Mutating a minibinder against a maleylpyruvate isomerase domain protein

The target is a mycothiol-dependent maleylpyruvate isomerase metal-binding domain-containing protein from Actinomycetes.

Target sequence: MNEIHTHLTVCAAEASRVARAVTAEQLGTPSVCADWTVRELANHLVLYSAHGLEHRALRTELPEETTKRDFTAEDDWAEAYAAQLDRALAAWEKPEAWEGEVDMVGSAMPATEIAAMLALELALHGWDLARSTGEEYGVPEETGAYLLGVVERYADMYRRYEGFAEPGAVSETSDPFTRALALSGREPGN

Starting binder sequence: SVESLVAQHFGGMPFDERMVKKILKEVMEKADPDDDEEEIREIIREEKKQMFSEFGFDWDDDQ

Predicted complex (target, then binder):
């Protein structure tokens, strides 16, 4: 099954495009994520949506030194991000990456559930980065519908732990990705 | 410490710091000052179970 891989690929391309548009001056400015500058948002995005995504396919741990890196310290960090996304997507091309469960220290999650959570990481924070830097963000309707379904599945859990804010207002006729953003507590019209 | 045990059990999840801090608060509110390390690990395991309770994952308690 490569449907999720297709959606990950679409979202990775959009996140890469957005990352390449970020200027050095913007990195120090506030992001739409209240707790983060654009630099902190970008570092979180690179770490989990690319490095974390790869390591989950490989069933390996994120190295401690990787979790501490300032990826944005290099002028070409966005190109490095794109390359890391390519490696992550290549790892998920293997059928065994999708099979079974990922060990989560005392528990196990199906690989498809971890991949779905990482799709949210990639797409929602990809949108946050675009919004913070004046870029457009968009995905095809079918990718938006997939992401909406994932947000619906996880929203109560994220909200319980304050990862999502209260849902925003949105028209029932809005495209699925706009509805996903609103359900995650984001404000797509702002 | 409770902080390090929480980090050990949730560090691989793509959770931002706000979520991790909330999880830590939940665990610390349930912990007794006299709890030993294994009792804290049990509280963490129960919190993880509750976090994902609606998803039907195969949560094995043999940890």

Every structure and every effect on binding reported here is a computed prediction, not a measurement.

The first mutant is P14R+F15Q, and its predicted affinity falls below that of the starting design. In the binder's first loop, P14 rests against the target's Y48, L118 and E121, while F15 touches M117, M157 and Y158. The mutant cannot be placed reliably, so its contacts are unknown. Two polar side chains probably suit this largely nonpolar surface poorly, although their effects cannot be separated.

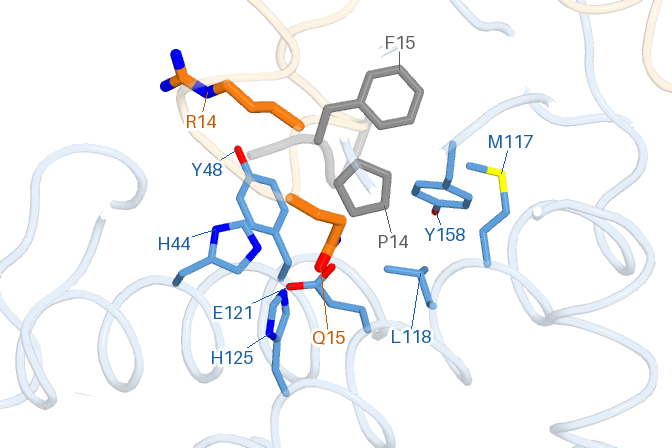
P14R+F15Q laid onto the earlier design's pose near target Y48, M117, L118, E121 and Y158, with old side chains gray, new ones orange and target residues blue. Here and below, any dashes link polar atoms that lie close in one sampled model; a bond that most other predictions lack is treated as absent in the text.

The next change is F15M+F52M, and the predicted outcome is a decline in binding. F52, on the binder's third helix, lies against target M109, M117, Y154 and M157, sharing two partners with F15. Methionine keeps both positions hydrophobic, yet the model finds no dependable arrangement for the complex. One or both sites may need the broad, rigid face of a ring.

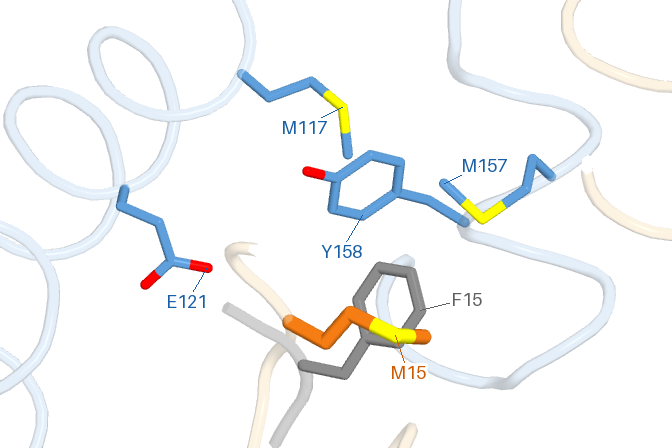
F15M with target M117, E121, M157 and Y158.

According to the prediction, F55H makes the binder worse at holding the target. F55, late in the third helix, contacts target R153 and Y154. Histidine retains a ring but is smaller and more polar, and the mutant's position on the target is uncertain. The likely lesson is that this site values nonpolar surface more than ring shape.

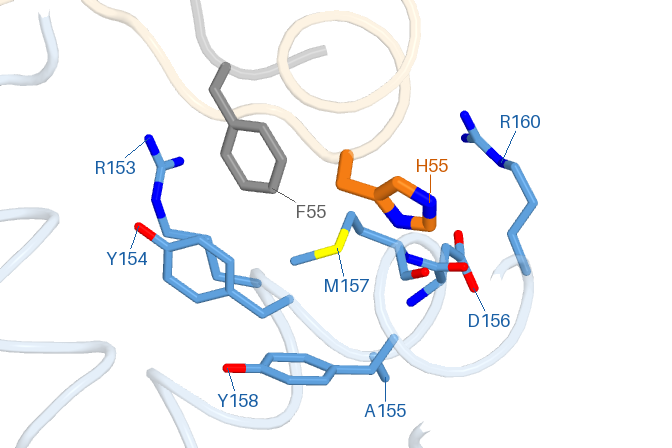
F55H laid onto the earlier design's pose, beside target R153, Y154 and M157.

With R18N in place, the binder is predicted to fall far short of the starting design. R18, on the second helix, forms a salt bridge with target D35 and lies against E162. Asparagine is neutral and much shorter, and no trustworthy pose emerges. Because this mutation stands alone, it is good evidence that a long, positive side chain suits these two acidic residues.

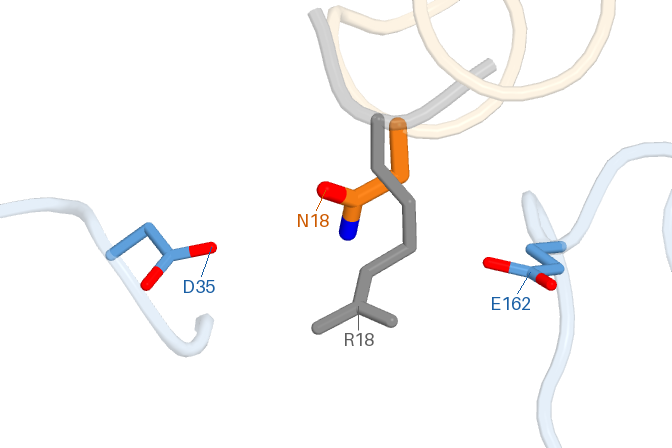
R18N with target D35 and E162.

The F15V+K48L+F55R mutant, modelled with the target, appears to be a much weaker binder. K48, on the third helix, normally donates hydrogen bonds to target S107 and the backbone of M104 and V105, which a leucine side chain cannot do. Valine shrinks the hydrophobic group at 15, and arginine brings positive charge to a position beside target R153. Any of these could contribute, and the binding geometry is too uncertain to distinguish them.

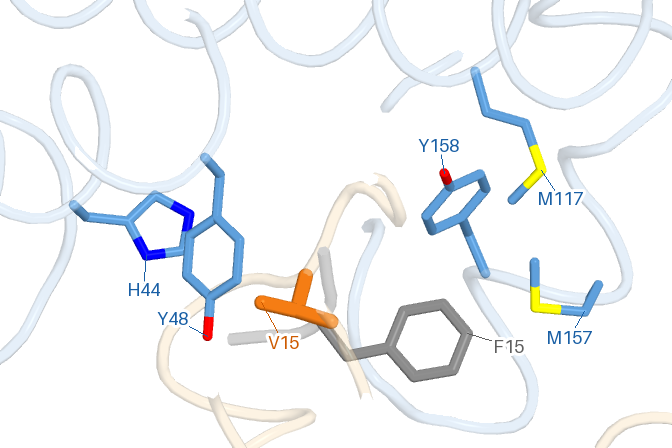
F15V with target Y48, M117, M157 and Y158.

The sequence containing R45K+F57V+D60N is predicted to bind more loosely. F57, in the binder's tail, covers target M109, P110 and E113, whereas valine reaches only P110. The other mutations are peripheral: position 45 gives up a glancing contact with target G106, and position 60 acquires one. Elsewhere, binder P14 leaves Y48 and R18 leaves E162, although Q50 meets target R160. Reduced coverage at 57 is a plausible cause, but it is not isolated.

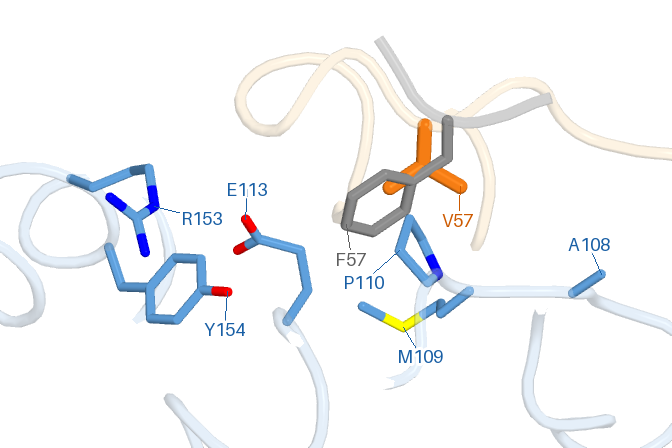
F57V with target M109, P110 and E113.

Predicted affinity following K22H+F57L decreases relative to the starting design. K22, on the second helix, lies against target Y161, and histidine replaces its long, charged chain with a mostly neutral ring. Leucine keeps position 57 hydrophobic but changes its shape. With no reliable model of the complex, the contacts cannot show which mutation matters.

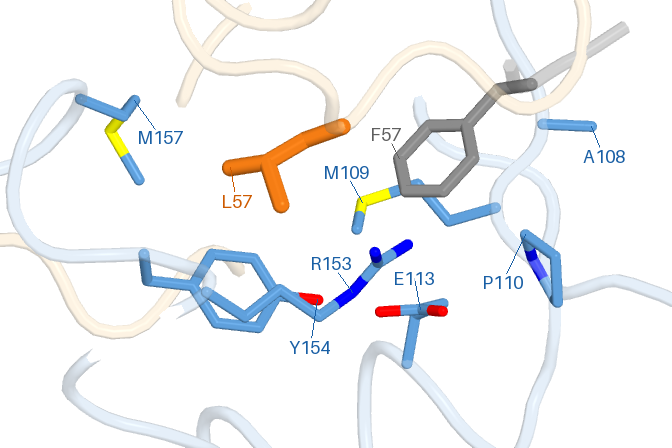
F57L laid onto the earlier design's pose, near target M109, P110 and E113.

Another mutant carries M13E+P14A+Q63R, and the computed result is poorer binding. Binder M13 touches target M104, P14 sits against Y48, L118 and E121, and the terminal Q63 has no lasting partner. The mutant's placement is unresolved. A carboxylate beside a methionine would be unfavorable, and alanine lacks the proline ring that both supplies contact and stiffens the loop, so either loop mutation could be responsible.

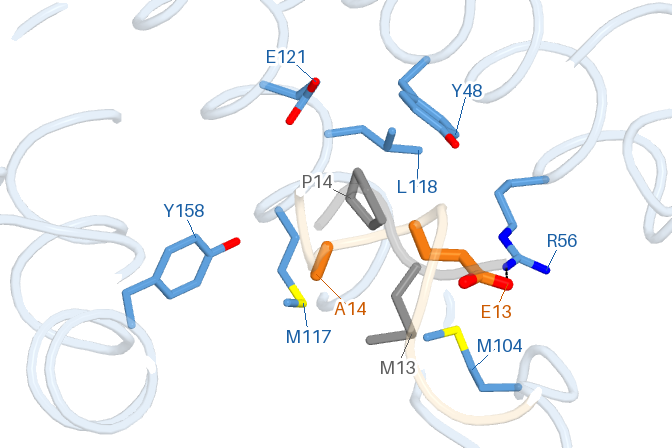
M13E and P14A with target Y48, M104, L118 and E121.

The model suggests that M51A loosens the binder's hold. From the third helix, M51 spans target M157 and Y161, but alanine touches only Y161. Binder Q50 gains a hydrogen bond to target R160, while P14 and R18 lose their packing against Y48 and E162, respectively. This single mutation suggests that position 51 needs enough hydrophobic length to reach both of its partners.

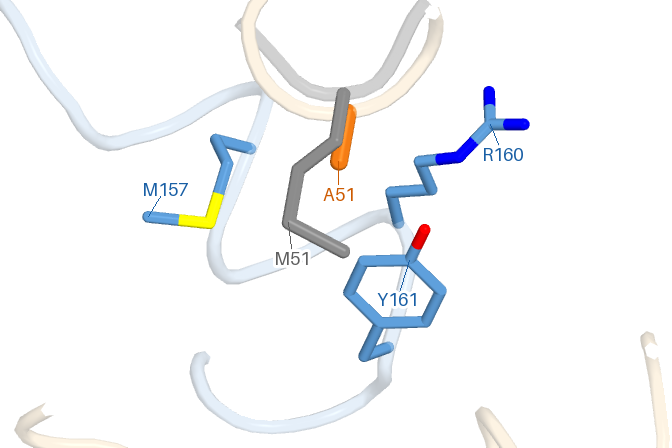
M51A with target M157, R160 and Y161.

With F15L+K22H+D60L, the binder is expected to underperform the starting design. Leucine offers target M117, M157 and Y158 a smaller surface than F15 does, histidine again replaces the lysine beside Y161, and D60 has no regular partner to lose. No convincing pose is obtained. Each replacement of F15 has accompanied weaker predicted binding, though always alongside other mutations.

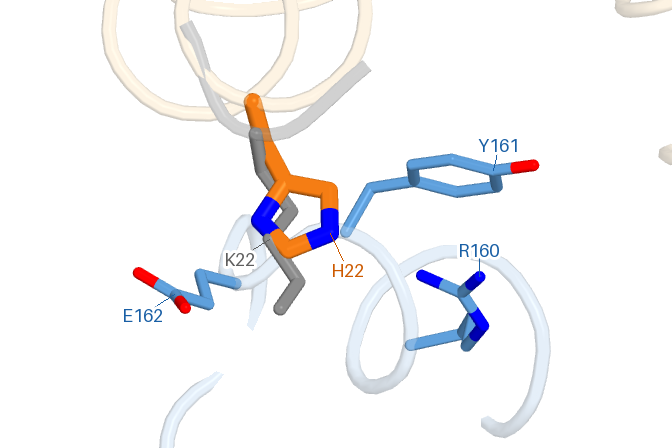
K22H with target R160, Y161 and E162.

In the modelled complex, the H9Y mutant seems to be a weaker binder. H9, on the first helix, touches target V105, and tyrosine extends that contact to G106. Binder F52, F55 and W59 also gain partners. However, K48 loses its hydrogen bond to the backbone of target M104, and P14 separates from Y48. The larger ring may shift the binder enough to trade well-placed interactions for less useful ones.

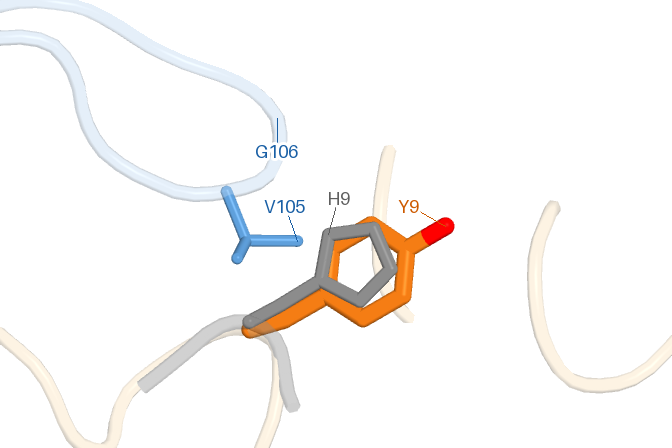
H9Y with target V105 and G106.

The Q8F+E47D sequence binds less tightly in the prediction. On the first helix, phenylalanine turns a marginal contact with target V105 into real packing. On the third, E47 lies against target Y161 and hydrogen-bonds to it, while aspartate, one carbon shorter, keeps neither interaction. Binder P14 also loses Y48, L118 and E121. These losses probably outweigh the gain at V105 and the added contacts of binder F52 and F55.

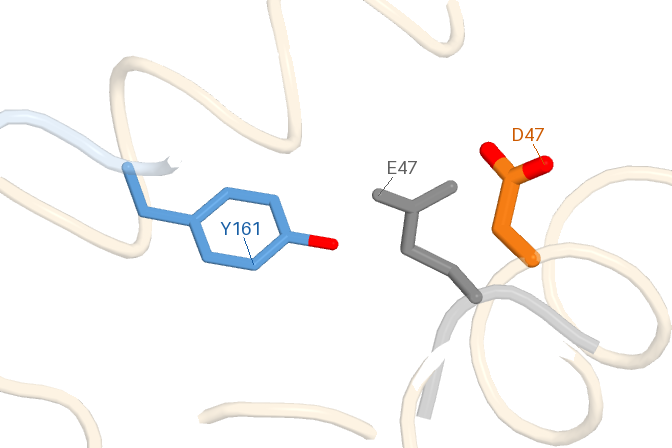
E47D with target Y161.

After K22E, computed affinity drops. The lysine's contact is with target Y161, between R160 and E162, and the glutamate mutant has no well-defined pose. Repulsion from E162 is one possibility, and loss of the long chain against the tyrosine is another. The starting design remains the best design so far.

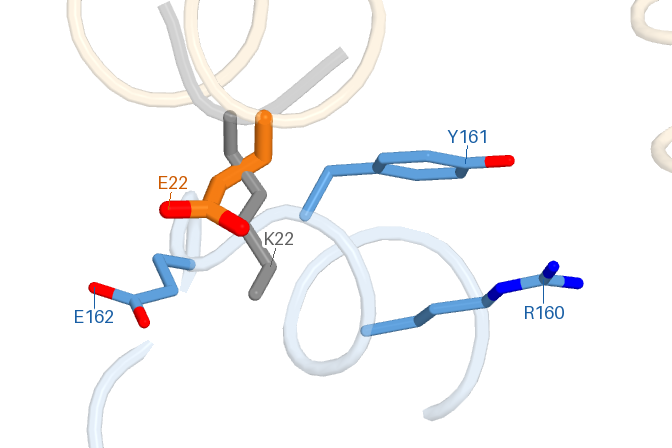
K22E with target R160, Y161 and E162.

The next mutant is G12Q+F57I, and the predicted outcome is an improvement. In the first loop, G12 offers only a backbone hydrogen bond to target R56. Glutamine bonds to R56 and the backbone of L62, and also lies against E61, L62 and V105. Isoleucine at 57 leaves target M109, P110 and E113 for R153 and Y154, while binder F55 moves from that pair toward D156 and M157, and F15 loses M157. The glutamine's added reach is an attractive explanation, but neither mutation is tested alone. Both are carried forward in the new best design so far.

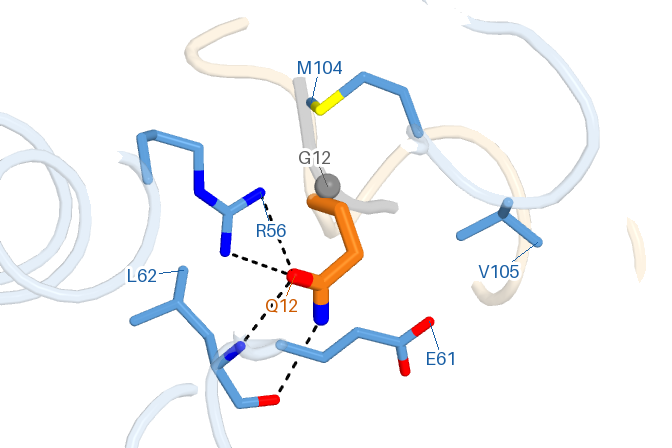
G12Q with target R56, E61, L62 and V105.

According to the model, adding F55M makes the binder far better at holding the target. In the best design so far, F55 lies on target D156, M157 and R160. Methionine instead settles against M117, Y154 and M157, with a backbone hydrogen bond to R153. Binder P14 gains M117, F15 regains M157, and E47 forms a salt bridge with R160, although G11 loses its bond to Y48 and Q12 loses R56 and V105. A flexible, nonpolar chain seems to fit this hydrophobic patch better than a rigid ring, without the polarity of histidine or arginine. F55M is kept.

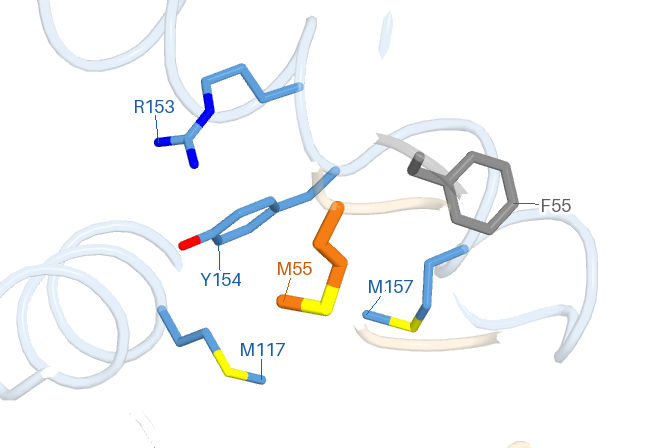
F55M with target M117, R153, Y154 and M157, the old binder laid onto the new pose.

With E47K in place, the binder is predicted to trail the best design so far. Lysine preserves the packing and hydrogen bond with target Y161, but the salt bridge to R160 becomes a close approach of two positive charges. Binder Q50 also loses R160, among other small shifts. Together with the aspartate mutant, this suggests that position 47 needs both length and negative charge, and glutamate stays.

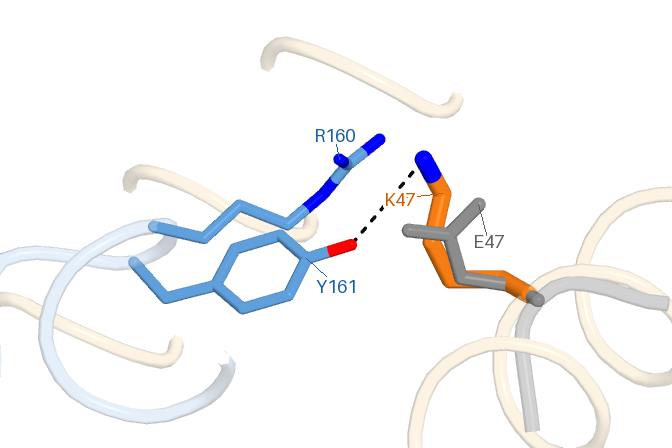
E47K with target R160 and Y161.

The K22T+E47P+G56R mutant appears much weaker in the model than the best design so far. Threonine at 22 still touches target Y161, and arginine in place of the binder's tail glycine finds no stable partner. Proline at 47 loses both the R160 salt bridge and the Y161 hydrogen bond, and it may distort the third helix, where K48 lets go of target S107. Proline is the likeliest cause, though it is not isolated, and none of these mutations is retained.

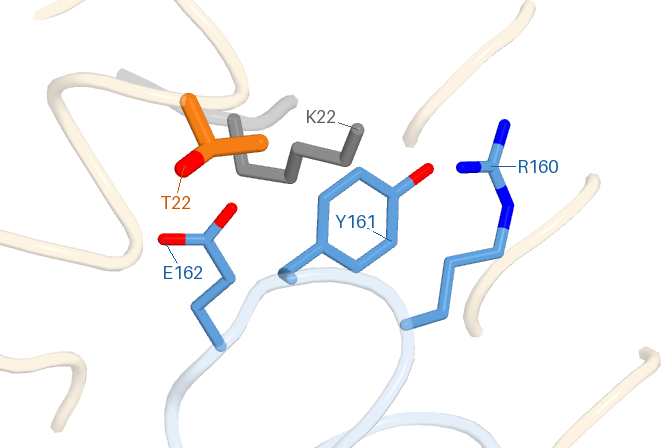
K22T with target R160, Y161 and E162.

The sequence containing Q8L+M13L+D16T is predicted to bind more tightly than the best design so far. L8 packs against target V105, which glutamine only grazes. L13 keeps the methionine's contact with M104 and adds M109 and M117, while T16, in the same loop, rests on W36 as aspartate does. Binder K22 gains target E162, E26 forms a salt bridge with R160, and Q63 loses a backbone bond to S107. Broader hydrophobic contact probably helps, but the credit belongs to the group, and all three mutations are kept.

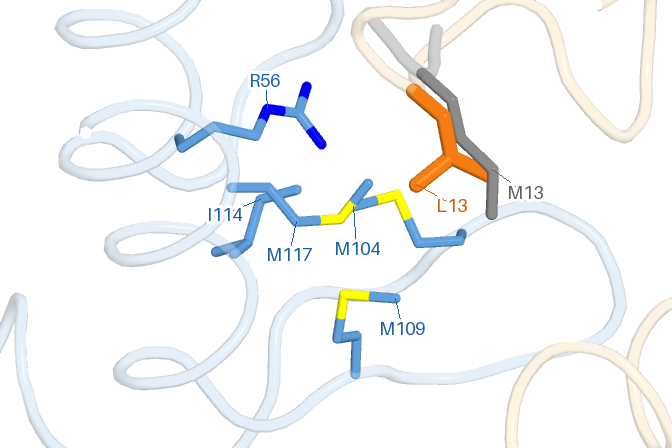
M13L with target M104, M109 and M117.

The best design overall carries Q8L+G12Q+M13L+D16T+F55M+F57I. It is predicted to bind far better than the starting design, with a confidently modelled interface.

Final binder sequence: SVESLVALHFGQLPFTERMVKKILKEVMEKADPDDDEEEIREIIREEKKQMFSEMGIDWDDDQ

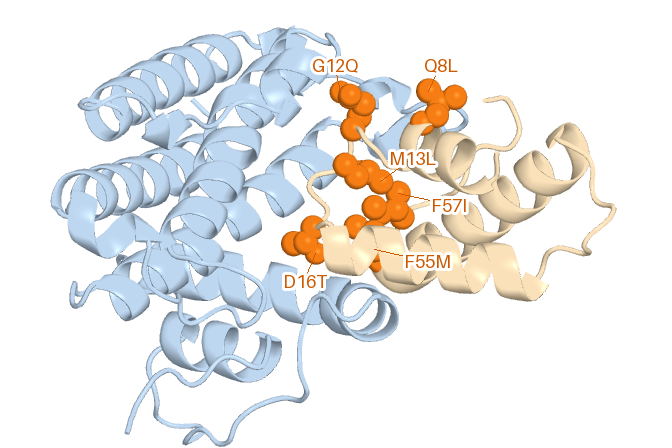
The final complex, with the target pale blue, the binder pale orange and side chains that differ from the start as orange spheres.

The predictions favor a binder that covers the target's methionine-rich surface, formed by M104, M109, M117 and M157, with hydrophobic side chains. L13, P14, F15, M51, F52 and M55 do this, flanked by L8 at target V105 and I57, which in the final model lies on M109, P110 and E113. The clearest single-mutation evidence supports a flexible methionine at 55 and a long hydrophobic chain at 51.

Around that core, the predictions favor polar groups with the right charge and reach. These are arginine at 18 for target D35 and E162, glutamate at 47 for R160 and Y161, and lysine at 22 beside Y161 and E162. Hydrogen bonds from binder Q12 to R56 and L62, and from K48 to V105 and S107, secure the edge. The changes to avoid, on this computed evidence, are polar or smaller residues in the core, shortened or reversed charges at 18, 22 and 47, tyrosine at 9, and probably proline within the third helix.